Client: The target is a DUF5329 family protein, with this sequence: MKVFLLSLIFFATTTTNLAASENRANEEIDYLLNYISESGCTFIRNGKEYPSTKAAEHLQYKYGKVKNRIPDADTFIAKIASASSITRKQYEVQCGDERLPSGKWLKDALESFRLESRHS

The starting minibinder is: MSLAERMLEQFYDETLFPEVEYQDLTRAEKENPEQVEEEFVEELAVLQVEAEDLMENSDEDPEALYEMMMKQLRKVYRKQRRKLRRQQQ

Folding the sequences together gives this model.
Amino acid sequence: MKVFLLSLIFFATTTTNLAASENRANEEIDYLLNYISESGCTFIRNGKEYPSTKAAEHLQYKYGKVKNRIPDADTFIAKIASASSITRKQYEVQCGDERLPSGKWLKDALESFRLESRHS
Amino acid sequence: MSLAERMLEQFYDETLFPEVEYQDLTRAEKENPEQVEEEFVEELAVLQVEAEDLMENSDEDPEALYEMMMKQLRKVYRKQRRKLRRQQQ
Repeated sequence: MKVFLLSLIFFATTTTNLAASENRANEEIDYLLNYISESGCTFIRNGKEYPSTKAAEHLQYKYGKVKNRIPDADTFIAKIASASSITRKQYEVQCGDERLPSGKWLKDALESFRLESRHS
Repeated sequence: MSLAERMLEQFYDETLFPEVEYQDLTRAEKENPEQVEEEFVEELAVLQVEAEDLMENSDEDPEALYEMMMKQLRKVYRKQRRKLRRQQQ
């Protein structure tokens, strides 16, 4: 009597949810950094004013130091883009006559970006 | 050696927080030292970026900036110490 070797059923390992989540986070954070850089607004950090490109460079450099610990754009806004870790002063943005906390300004931009992304 | 690693070495050598000794590390941290040290090193690297920005651009008194930086360094150290203690039996 011959014994049959049963074919093993291949289970597709799905890492797609993790990879898709990581890709979305990177896309959203890159969007926010470009949104800052291209805004032409004035950014206030620790009582000093900076053009938008300098503000984006500072946040890119700071983010680069802790990229592996920032899992999503909401955390990027909260931990990197909203306030100084040393002085605890909120970052602010002034666009024309409107001045507001940078964290709120970026959160509103992120919400708009997410809404547009749903229309694929 | 990275700047953050040099700051860690200086921090331990200067004994600003003498309660941290290697034998106080938990078993889990001893088995995965890169993860715990990586988090600490990354937090120090962020503080280094912000300190450089303040020293270059702020009108604040340099001694006041130093005290603010040391306050945040002590917070990072205490957080790391609490993590070590939570992992002990």

Consultant: All structures and outcomes here come from computation, with no measured affinities behind them.

Client: What does M69I do in the binder's helix 4?

Consultant: Predicted binding is about the same. M69 only grazes target I86, whereas the branched isoleucine rests against it. Elsewhere, binder E60 loses its salt bridge to target K89. The added hydrophobic contact brings no net gain, and the starting design remains the baseline.

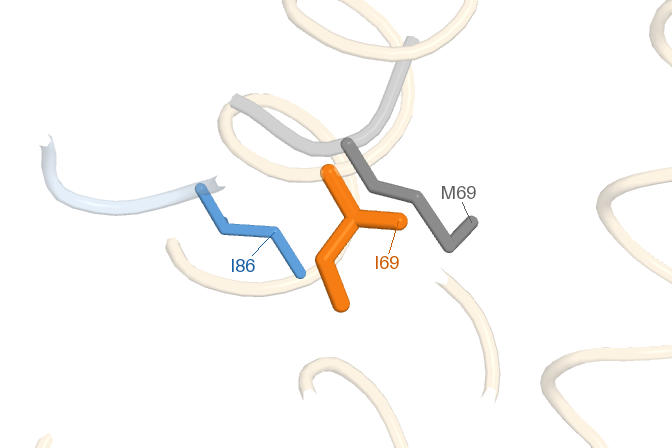
M69I beside target I86, with the old side chain in gray, the new one in orange and target residues in blue. Throughout, dashed lines are the polar contacts of just the one model drawn; some don't hold up in repeat predictions, and the text doesn't count them.

Client: What about L54S, in helix 3?

Consultant: This mutant is predicted to bind far worse. L54 nestles against target loop residues N46, I86 and T87, which serine hardly reaches. Binder V46 also loses contact with target K62, and binder D59 its salt bridge to target K48. A small polar group probably cannot fill the space that leucine occupies.

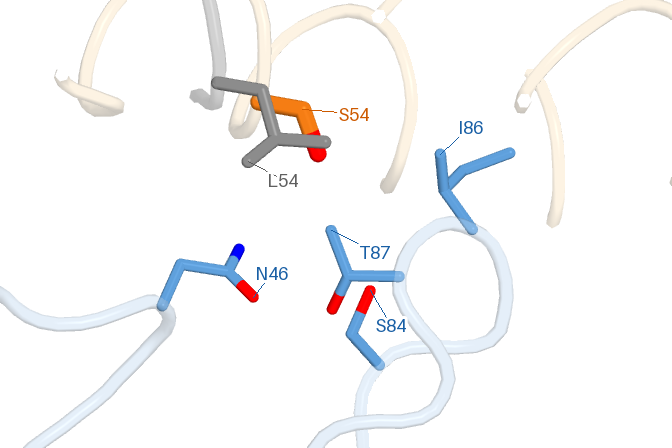
L54S with target N46, S84, I86 and T87.

Client: And V46A, on the same helix?

Consultant: It is predicted to bind worse. Valine lies against K62 and V66 on a target helix, while alanine only skims target K65 and V66. The salt bridge from binder E42 to target R69 also goes. Removing two methyl groups likely loosens the packing here.

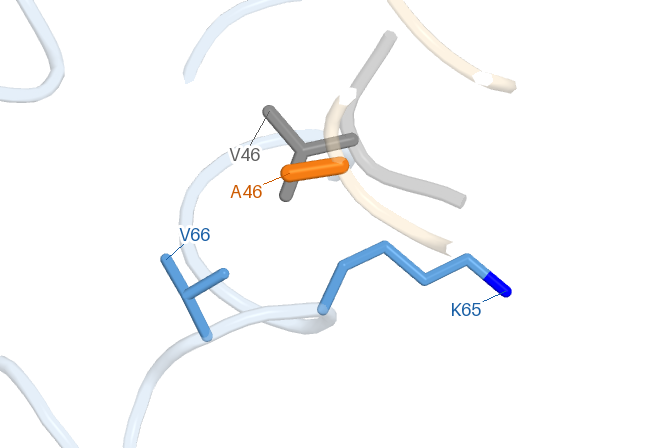
V46A near target K65 and V66, with the old binder superimposed on the new pose.

Client: How does E52D+D59R fare?

Consultant: Worse binding is predicted. In helix 3, shortening E52 removes its faint contact with target Y61. In the binder's loop, D59 pairs with target K48, but arginine finds no steady partner, although binder N57 now touches that lysine. A positive charge near a lysine is a plausible cost, but the two mutations are not separated here.

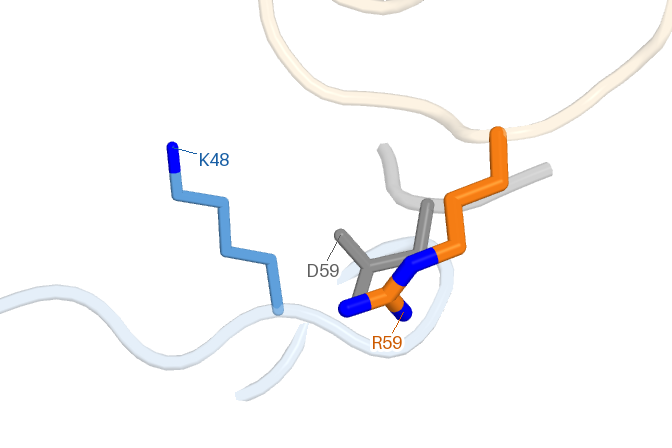
D59R and target K48.

Client: What happens with A45S+E50L, both in helix 3?

Consultant: The pair is predicted to bind far worse, and the mutant cannot be placed reliably on the target. In the baseline, A45 touches target K65. E50 forms a salt bridge with target K62 and hydrogen bonds with target S84 and S85, including the S85 backbone. Leucine's side chain can make none of these bonds, which may explain the loss, though A45S could contribute.

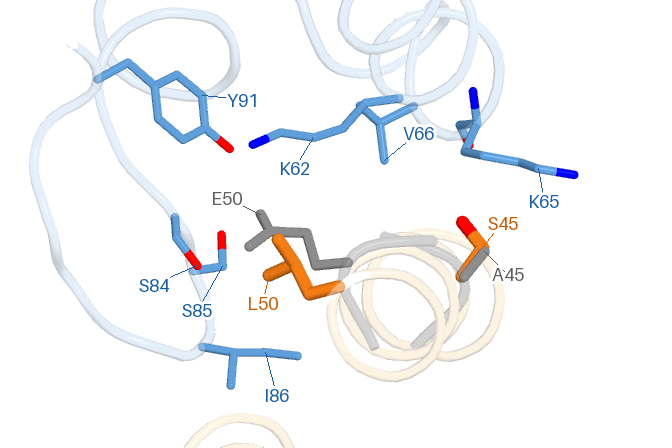
A45S+E50L overlaid on the baseline pose, with target K62, K65, S84, S85 and their neighbours.

Client: What about E43I?

Consultant: That mutant is predicted to bind worse. E43, in helix 3, just brushes target R69, and isoleucine makes no lasting contact. Binder E60 also loses its bridge to target K89, but that happens harmlessly with M69I, so the contacts do not explain this result well.

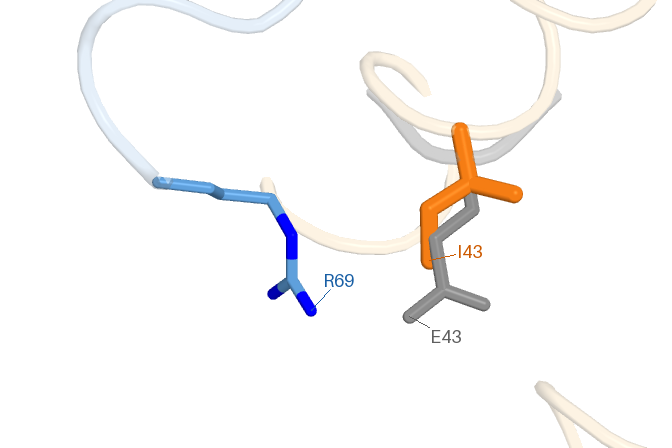
E43I and target R69.

Client: How does L54R compare with the baseline?

Consultant: It is predicted to bind far worse. Leucine's fit against target N46, I86 and T87 gives way to a complex with no dependable arrangement. Arginine is longer and charged, and presumably suits this partly nonpolar spot poorly.

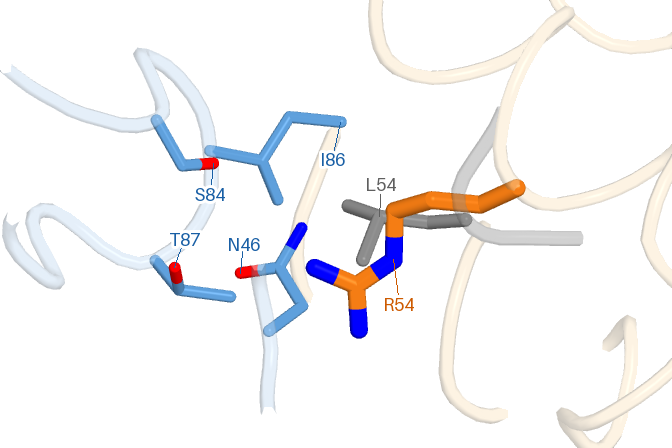
L54R among target N46, S84, I86 and T87.

Client: And E50Q?

Consultant: Predicted binding is far worse, with no trustworthy placement of the binder. Glutamine is about the size of glutamate and can still form hydrogen bonds, but it is neutral. This suggests that the negative charge itself matters between target K62 and the target's S84 and S85.

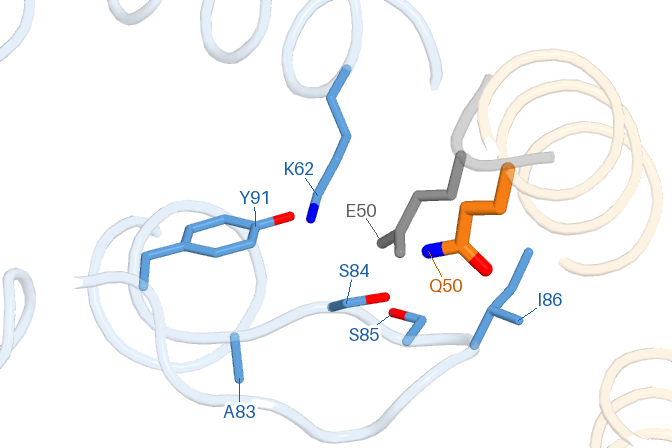
E50Q overlaid on the baseline pose, with target K62, A83 through I86, and Y91.

Client: What does L54Y do?

Consultant: This mutant, too, is predicted to bind far worse. Its position on the target is uncertain, so no new contacts can be assigned. The space that leucine fills between target N46, I86 and T87 may not accept a large, rigid ring.

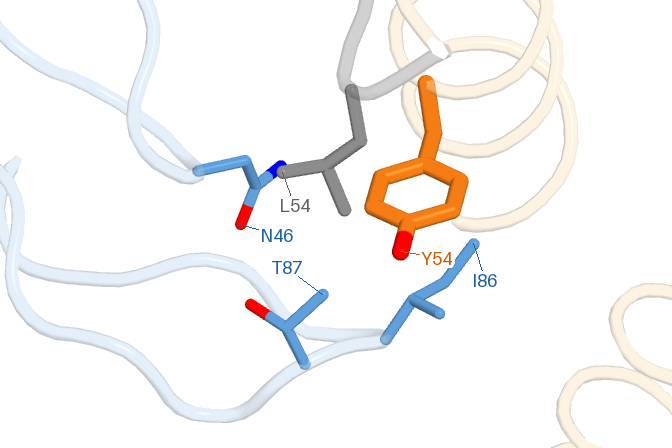
L54Y beside target N46, I86 and T87.

Client: What about E42N+M69I?

Consultant: Predicted binding is essentially unchanged. In helix 3, N42 gives up glutamate's salt bridge to target R69 but touches both R69 and target V66. Binder E38 replaces E39 against that arginine, I69 again meets target I86, and binder E60 loses target K89. The salt bridge at position 42 seems dispensable in this combination.

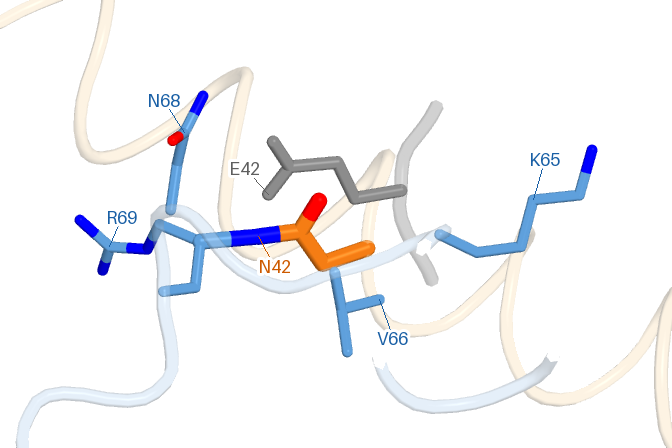
E42N with target K65, V66, N68 and R69.

Client: And E42D+V46I?

Consultant: This pair is predicted to bind better and becomes the baseline. D42 keeps the salt bridge to target R69 and adds contact with target V66. I46 trades valine's packing against target K62 and V66 for light touches on those two and on target K79, I80 and S85.

Elsewhere, binder E52 gains a hydrogen bond to target Y61, binder N57 a backbone hydrogen bond to target K48, and binder M68 a contact with target I86. Binder E39 and A45 let go of target R69 and K65, respectively. The helix may be settling a little differently, and neither mutation can take the credit alone.

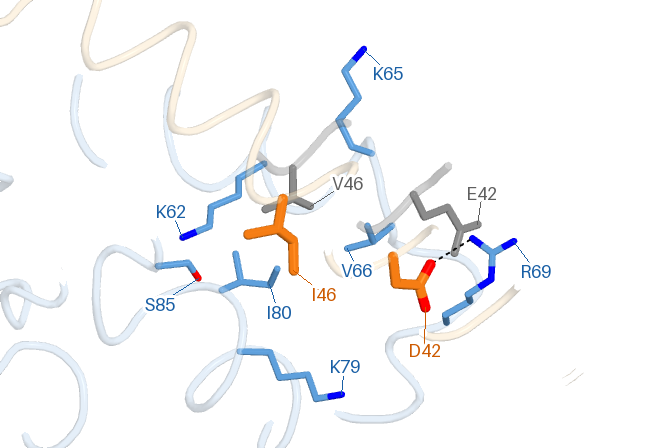
E42D+V46I with target K62, K65, V66, R69, K79, I80 and S85.

Client: What does D53T+L54F do to this baseline?

Consultant: Far worse binding is predicted, and no reliable complex emerges. In helix 3, D53 normally bridges to target R45 and leans on target H58, while L54 meets target N46, I86 and T87. Threonine removes the charge and phenylalanine adds a bulky ring, so either or both could be responsible.

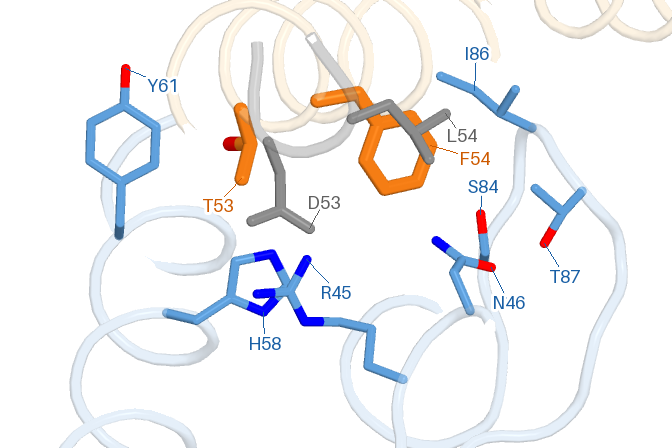
D53T+L54F with target residues including R45, N46, H58, I86 and T87.

Client: How about D59N in the loop?

Consultant: It is predicted to bind worse. Asparagine loses the salt bridge to target K48 and holds no steady contact, and the hydrogen bond from binder E52 to target Y61 disappears. Since the shape barely changes, charge is probably what aspartate contributes.

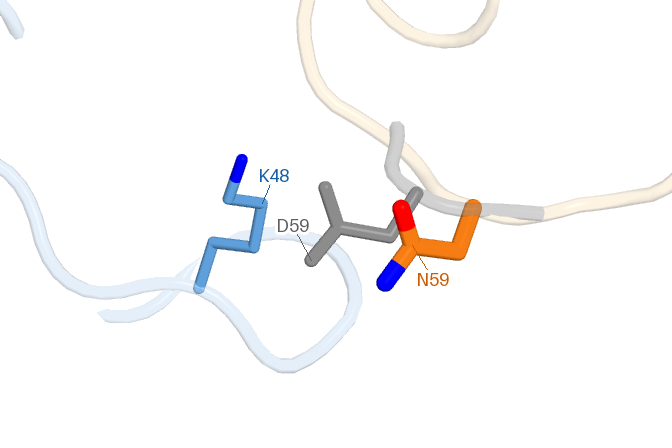
D59N and target K48.

Client: What comes of I46L+E50K?

Consultant: The mutant is predicted to bind far worse and has no convincing docked position. I46 makes only light contacts in the baseline, while E50 bonds to target K62 and the target loop from S84 to I86. Lysine would put like charges together, the likelier cause, although the effect of I46L alone is unknown.

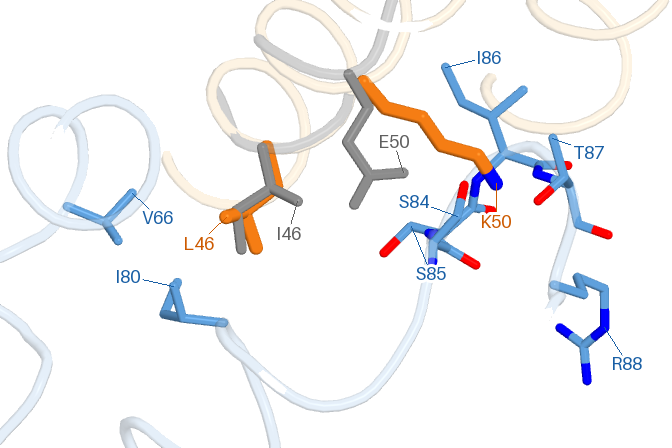
I46L+E50K overlaid on the baseline pose, with target V66, I80 and S84 through R88.

Client: And D59V+Q72N?

Consultant: Together they are predicted to bind far worse. Valine cannot keep the salt bridge to target K48. In helix 4, N72 exchanges glutamine's packing against target I86 for hydrogen bonds to target R88 and the backbone of target S85. Binder E52 loses its bond to target Y61, and binder M68 its contact with target T87. The new hydrogen bonds apparently do not make up for these losses.

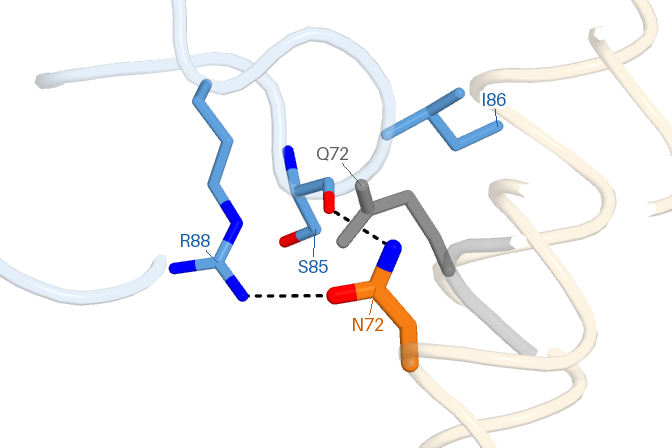
Q72N with target S85, I86 and R88.

Client: What does E50D do?

Consultant: It is predicted to bind better, so it joins E42D+V46I in the baseline. Aspartate keeps the salt bridge to target K62 and the hydrogen bonds to target S85, while giving up those to target S84 and the I86 backbone. Binder A51 now rests against target I86, and binder D53 against target R45. The shorter acid may let helix 3 sit closer while preserving the charge pair.

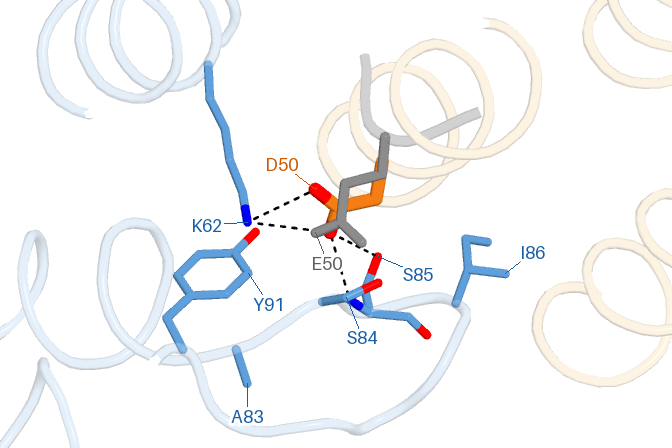
E50D with target K62, A83 through I86, and Y91.

Client: How does D42E+V49A fare?

Consultant: Predicted binding stays about level, and the baseline is kept. E42 still touches target R69, adds target V66 and moves its salt bridge to target K79. In helix 3, V49 spans target Y61, K62 and K65, whereas alanine reaches only K62, against which binder D50 now also packs. Gains and losses may cancel.

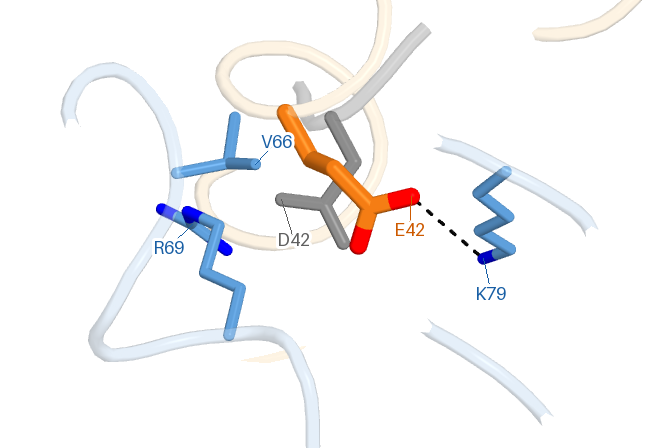
D42E with target V66, R69 and K79.

Client: Which design comes out best overall?

Consultant: The one carrying E42D+V46I+E50D, which has a confidently modelled interface and is predicted to bind far better than the start. Its sequence is: MSLAERMLEQFYDETLFPEVEYQDLTRAEKENPEQVEEEFVDELAILQVDAEDLMENSDEDPEALYEMMMKQLRKVYRKQRRKLRRQQQ

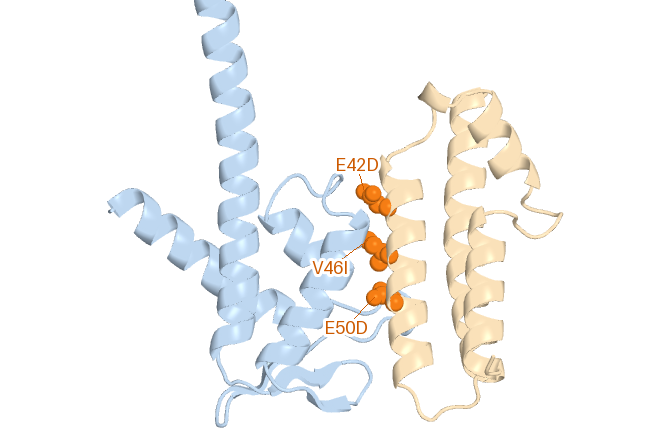
The whole final complex, with the target in pale blue, the binder in pale orange and the side chains of E42D+V46I+E50D as orange spheres.

Client: What does this target want from a binder?

Consultant: The predictions favor an acidic helix 3 facing the target's lysines and arginines, with hydrophobic packing around target I86. Binder position 50 needs a negative charge for target K62 and S85, preferably aspartate. Position 54 favors leucine against target N46, I86 and T87. Binder L47, A51, M68, M69 and Q72 complete the packing around I86.

At binder position 46, valine does better than alanine, and isoleucine, which ends up against target I80, is favored together with D42. Binder D53, paired with target R45, is worth keeping, though it is never changed alone. Aspartate is also favored at binder position 59, even though its bridge to target K48 is not among the final contacts. Positions 42, 49 and 69 look more tolerant in the combinations tried.

Above all, the predictions argue against a neutral or positive side chain at binder position 50 or 59, and against a small polar, positively charged or aromatic one at 54.